Designing a minibinder against a bacterial DUF2283 protein

The target was a DUF2283 domain-containing protein from bacteria.

Target sequence: MNKVIKIIHDSVGETITVYFDDPEKSEVCEETGEGIILIKDKENNIIGFEKLYFKLEDDINPIFQLETNLARAK

Starting minibinder: SNKVFESASEAKQQRIRRRIKRYLERAVEEGISPSVVVAAFRNMVRNILARPVSQEEVDEIIRFVLSQYKDEFPELYAELIRELQ

The two are predicted to dock like this:
Amino acid sequence: MNKVIKIIHDSVGETITVYFDDPEKSEVCEETGEGIILIKDKENNIIGFEKLYFKLEDDINPIFQLETNLARAK
Amino acid sequence: SNKVFESASEAKQQRIRRRIKRYLERAVEEGISPSVVVAAFRNMVRNILARPVSQEEVDEIIRFVLSQYKDEFPELYAELIRELQ
């Protein structure tokens, strides 16, 4: 079975949102300052975050790379 | 009042309101066309609700929240409401 980590880049709103769990569980938001909002479920577990004011220059496309450190598995 | 919007958690409602305000500010600052703004609203609402909703339900939420900014952004409000028809 697979774990889905969802990443949403909103170029109009200038945000990136990352979910480590099902977005439907979102119940609470907590602003931490410096443009980070924590997204939490009803049990106060962090399930994601929003980065505000994520501005890209014209003609720049983001690249999202996923790397897993297999050394931990050993 | 909007029953779909009001049934969403307070956090989801707050995020939608914040995002809509941010989009209005950016549209004014950057001259973003109403069609691009409406498409962005639709995507944002679906992503935050994170459950199946119809296009009409999404548009009703957008109209409901936009009405709260009518006095602050009267010309843009009129353009966006027209685009949502």

Every structure and binding outcome described here was predicted by computation, not measured.

The first trial made two substitutions in the binder, R26H and A40L, and predicted affinity decreased. R26, in the second helix, had hydrogen-bonded to the target's backbone at S11 and V12 and formed a salt bridge with its E14. A40, in the third helix, had rested against target V12. The variant could not be placed reliably on the target, and neither substitution could be singled out. The starting sequence remained the working design.

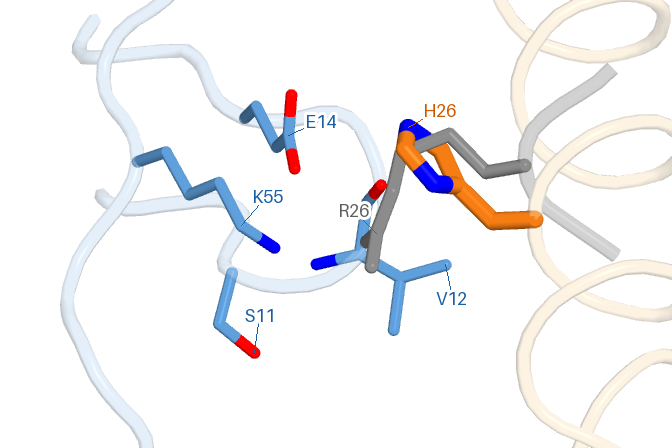
R26H near target S11, V12, E14 and K55, with the old side chain in gray, the new one in orange and target residues in blue. Throughout, dashed lines are the polar contacts of just the one model drawn; the text counts only contacts that most of the models share.

The second trial paired R15F with R19K, both in the second helix, and was predicted to be neutral. F15 lay against target E50, giving up arginine's salt bridge there and its hydrogen bond to target Y19. K19 kept the salt bridges to target D10 and E50. Binder R18 picked up a salt bridge to E50, which may have offset the loss. The pair was not kept.

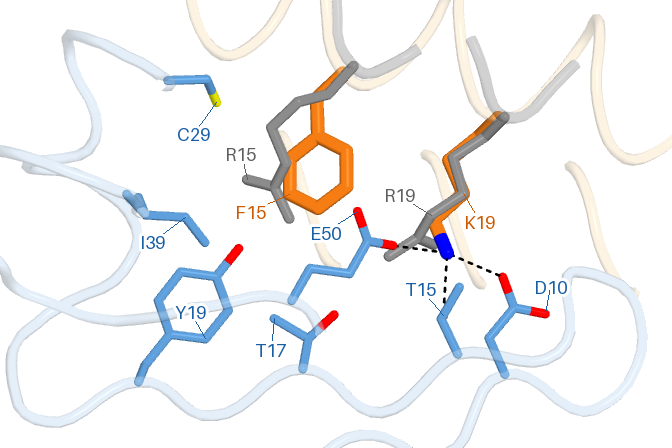
R15F and R19K with target D10, T15, T17, Y19, C29, I39 and E50.

With A11M and A50R, predicted affinity fell sharply. A11, in the second helix, had sat against target E27, V28 and C29, and the loop residue A50 against target P23 and E24. Long side chains may not fit where these alanines did, but there was no trustworthy model of the complex to confirm it. Both alanines stayed.

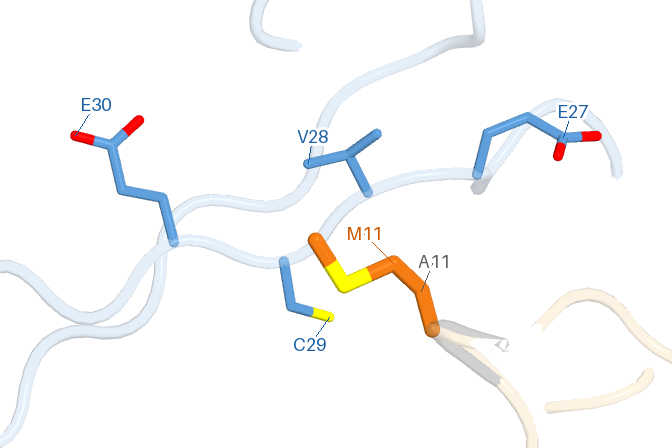
A11M, with the variant overlaid on the earlier design's pose, beside target E27, V28, C29 and E30.

R26K, tried alone, was predicted to impair binding. Lysine preserved the salt bridge to target E14 but lost the hydrogen bonds to the backbone of target S11 and V12. Positive charge was apparently only part of the job: arginine's broad guanidinium group can donate hydrogen bonds to several partners at once. R26 was retained.

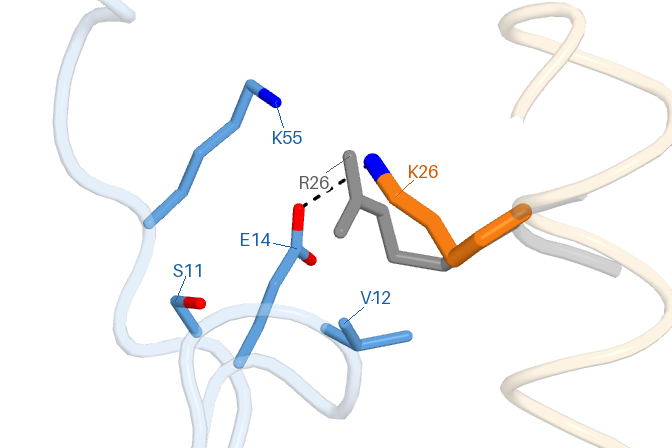
R26K with target S11, V12, E14 and K55.

Next came Y23I in the second helix, and predicted affinity increased. Tyrosine had hydrogen-bonded to target D10 and touched D10, V12 and G13, whereas isoleucine touched only the last two. Elsewhere, binder R15 gained contact with target I39, and binder R19 lost its hydrogen bond to target T17. A compact hydrophobic side chain probably suited the V12 and G13 loop well enough to outweigh the lost hydrogen bonds. Y23I entered the working design.

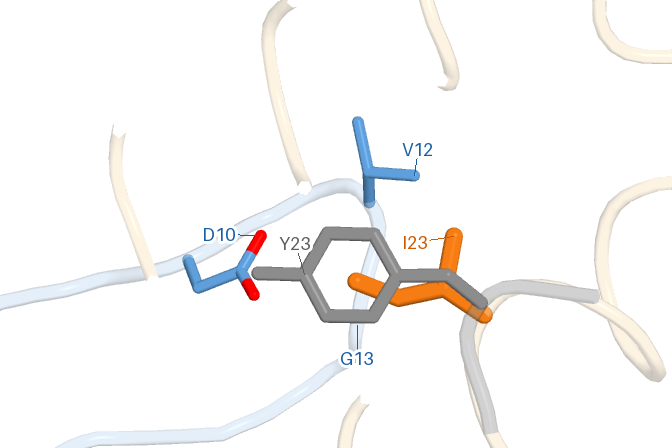
Y23I with target D10, V12 and G13.

The A50T variant underperformed the new working design in silico. Threonine met target P23 and E24 just as alanine had, while binder K12 lost contact with target S26. A branched side chain may sit awkwardly in this loop, though the local contacts showed no clear cause. It was dropped.

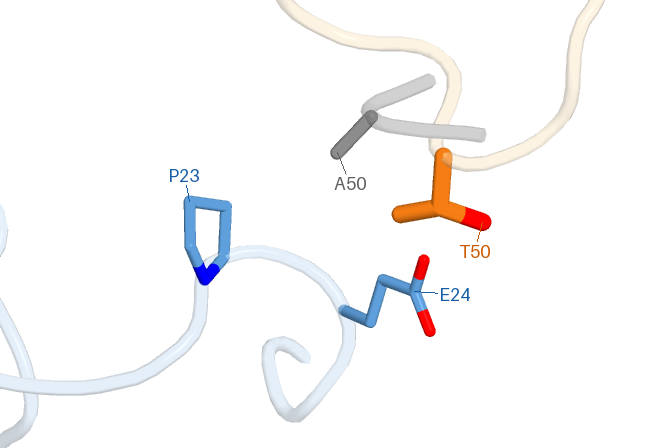
A50T with target P23 and E24.

E75D, in the fifth helix, left predicted affinity about the same. Neither acidic side chain made lasting contact with the target, so shortening it had little to disturb. The working design kept E75.

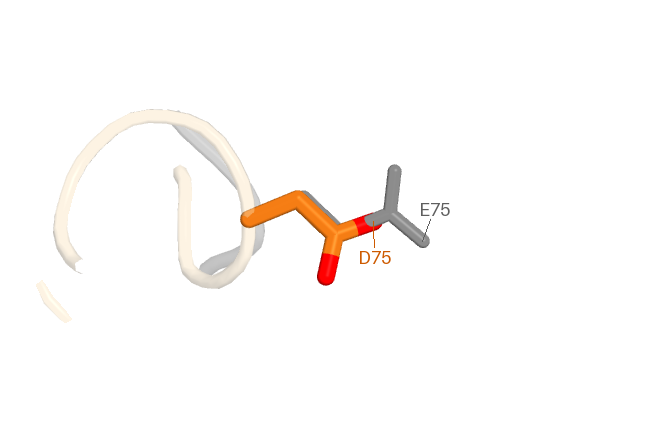
E75D, with no target residue near enough to draw.

The loop substitution R51K was predicted to be neutral. Arginine and lysine each only grazed target E24, and a hydrogen bond gained between binder S9 and the backbone of target S26 brought no evident benefit. It was not carried forward.

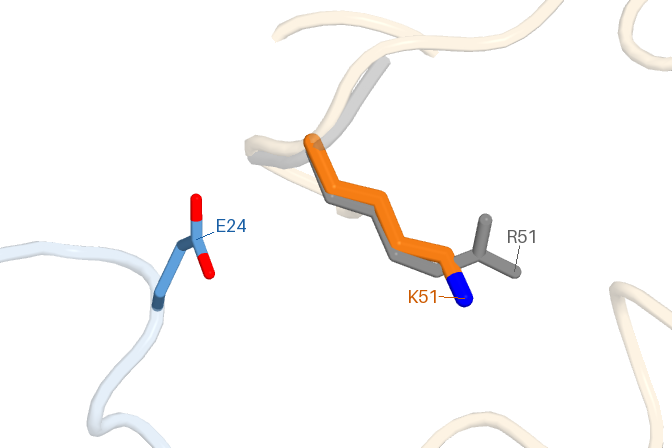
R51K beside target E24.

Combining R26M with A40G was predicted to be strongly deleterious. Methionine lay against target G13 and E14 but could supply neither arginine's salt bridge nor its hydrogen bonds to the backbone. Glycine, lacking alanine's methyl group, hardly reached target V12. Binder R18 and R22 also lost contact with target I37 and Y53, respectively. Either substitution could have contributed, and both were discarded.

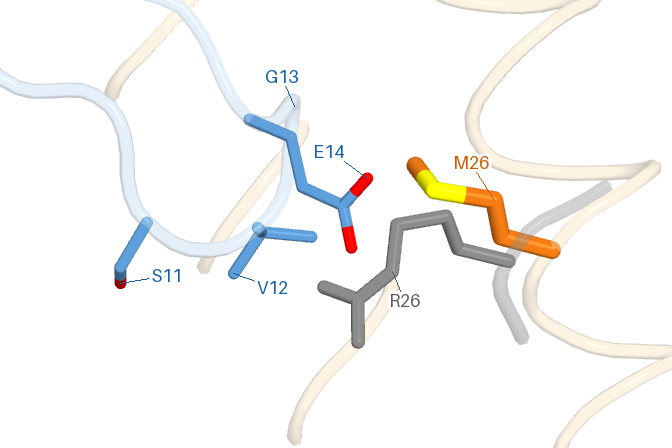
R26M with target S11, V12, G13 and E14.

A variant carrying I23R and R51K was expected to be a much weaker binder. Its position on the target was uncertain, so no new contacts could be read. Because R51K alone had been neutral, I23R was the likelier cause, putting a long, charged side chain where isoleucine had covered target V12 and G13. The working design was unchanged.

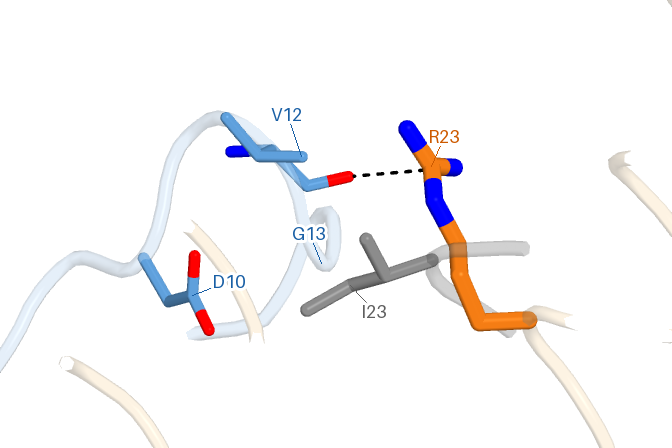
I23R with target D10, V12 and G13.

The next trial introduced K12D and E30P into the second helix, and predicted affinity decreased. Aspartate barely reached target S26, which lysine had rested on, and proline lost glutamate's faint contact with target K55. Binder R18 and R22 gained contacts with target E31 and G13, respectively, to no net advantage. A negative charge near an acidic stretch of the target, or a proline late in a helix, could explain the result. Neither was kept.

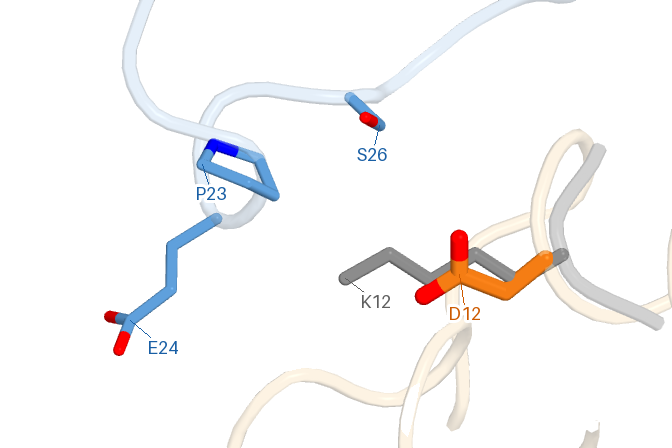
K12D with target P23, E24 and S26.

S9P and K12P together were predicted to improve binding. P9, in the loop before the second helix, still touched target E27, and P12, in that helix's first turn, still touched target S26. The gains appeared nearby: binder E10 and A11 formed backbone-to-backbone hydrogen bonds with target E27, and binder Q14 reached target C29, although binder R22 lost target Y53. Proline is often well tolerated at the start of a helix, and here it may have held the backbone in position to meet the target's strand. Both substitutions joined the working design, with their separate contributions unknown.

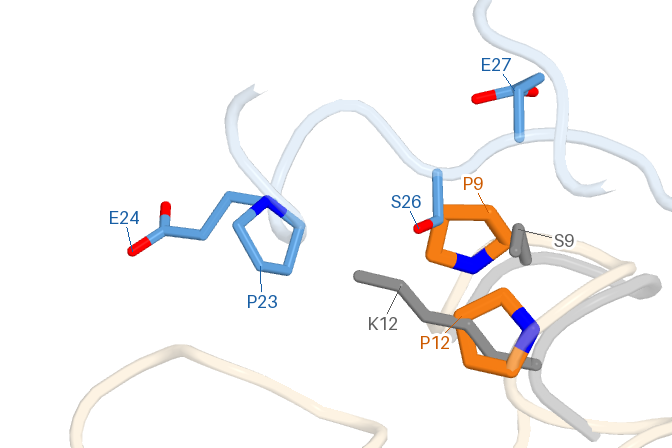
S9P and K12P with target P23, E24, S26 and E27.

P9K with R26Q caused a large decrease in predicted affinity, and no dependable bound arrangement emerged. The pair removed both the proline beside target E27 and the charge that had paired with target E14. Either loss could have mattered, and the variant was set aside.

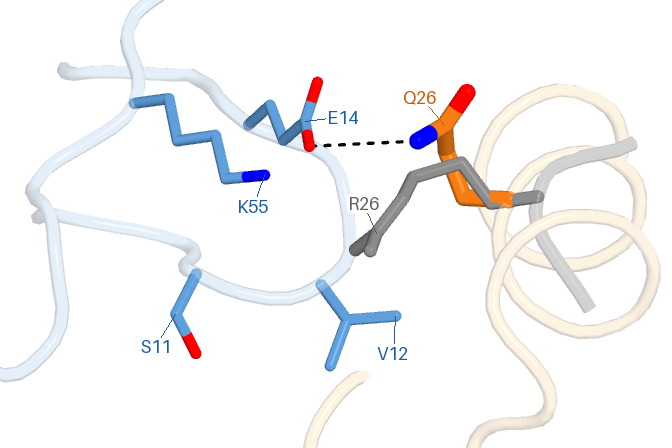
R26Q with target S11, V12, E14 and K55.

The combination of A11I and I23W underperformed by a wide margin in silico. A11 had lain against target V28 and C29 with its backbone bonded to E27, while I23 had covered target V12 and G13. Extra bulk at either site was a plausible cause, but the modelled complex was too uncertain to show it. Neither substitution was adopted.

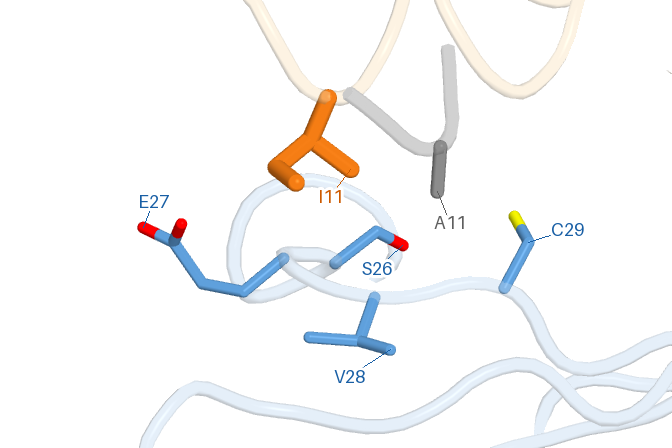
A11I with target S26, E27, V28 and C29.

On its own, P9H was predicted to impair binding severely. Histidine kept the contact with target E27 and even added a hydrogen bond to it. However, binder E10 lost its backbone bond to that residue, and binder P12 and Q14 lost contact with target S26 and C29, respectively. This suggested that proline's value lay in positioning its neighbors, and P9 stayed.

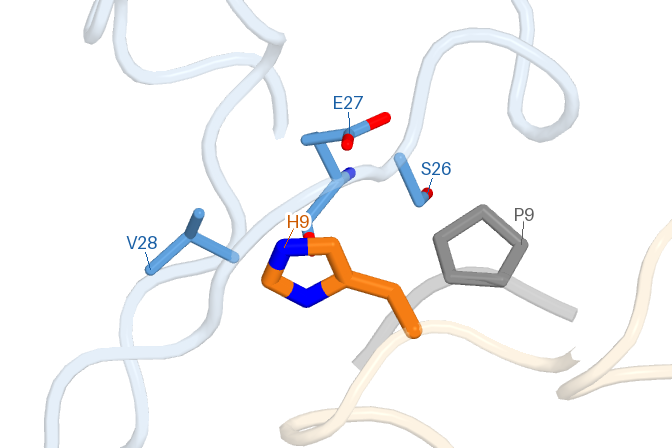
P9H with target S26, E27 and V28.

Predicted affinity dropped steeply with A50L. Leucine touched target P23 but no longer E24, and binder R51 lost its contact with E24 too. Taken with A50T, this pointed to a site with little room for more than a methyl group. Alanine was retained.

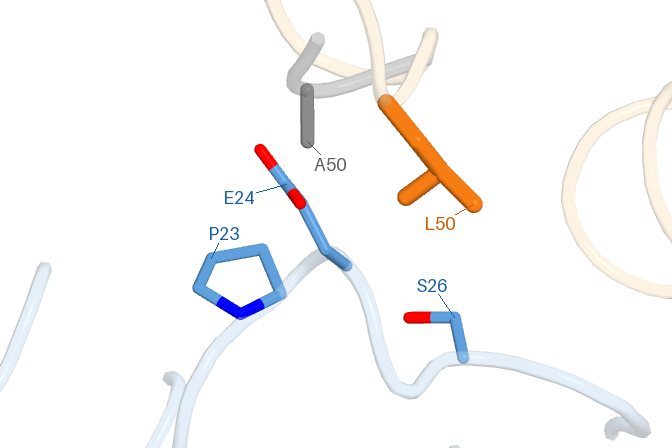
A50L with target P23, E24 and S26.

Q14S and R19K, both in the second helix, were together predicted to be beneficial. Serine only brushed target C29, where glutamine had packed. Lysine kept the salt bridges to target D10 and E50 and the hydrogen bond to target T15, and added contact with target G13. Binder R15 gained a hydrogen bond to target T17 and contact with C29. Binder A11 traded target C29 for S26, which binder P12 no longer touched. The smaller side chains may have let R15 settle more closely. R19K had otherwise appeared only in the neutral pair with R15F, so neither substitution could take sole credit. Both were kept.

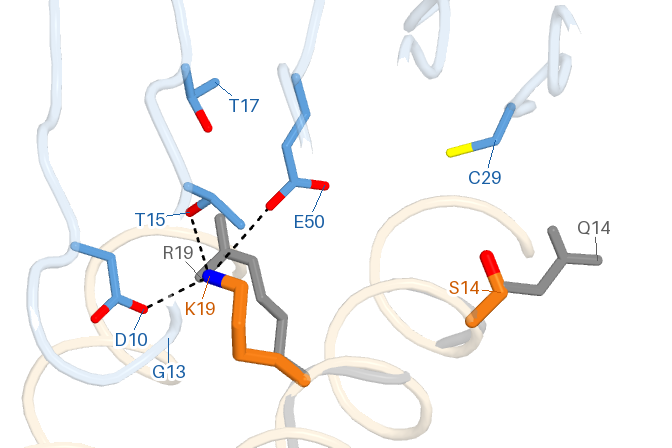
Q14S and R19K with target D10, G13, T15, T17, C29 and E50.

The best design overall carried S9P, K12P, Q14S, R19K and Y23I. It was expected to be a much stronger binder than the starting sequence, and its interface was modelled with confidence.

Final sequence: SNKVFESAPEAPQSRIRRKIKRILERAVEEGISPSVVVAAFRNMVRNILARPVSQEEVDEIIRFVLSQYKDEFPELYAELIRELQ

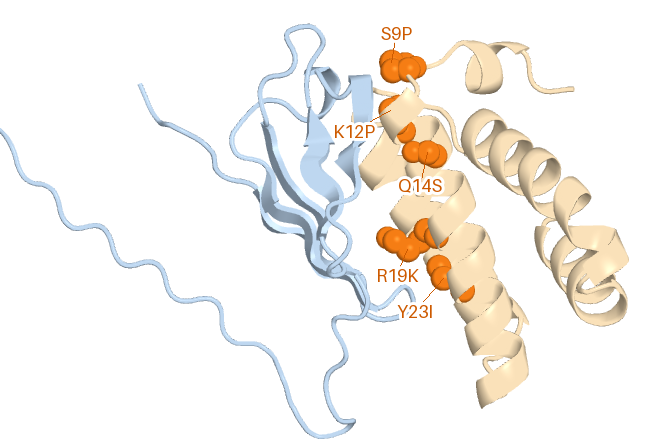
The final complex, with the target in pale blue, the binder in pale orange and side chains that differ from the start as orange spheres.

Against this target, the predictions favor a binder whose second helix carries most of the interface and presents positive side chains to an acidic surface. In the final model, binder R15 paired with target E50, R18 with target E31, K19 with target D10 and E50, and R22 and R26 with target E14. Lysine appears acceptable at position 19, but position 26 favors arginine, which also bonds to the target's backbone at S11 and V12. Next to it, position 23 favors a compact hydrophobic residue against target V12 and G13.

The predictions also favor proline at binder position 9, accompanied by P12, where the start of the helix meets the backbone of target E27, and alanine at position 50 beside target P23. Alanine is the safer choice at binder positions 11 and 40 too, though these were changed only in pairs. They argue against replacing R26, adding bulk at position 50, placing a long charged residue at position 23, or trading P9 for a side-chain hydrogen bond.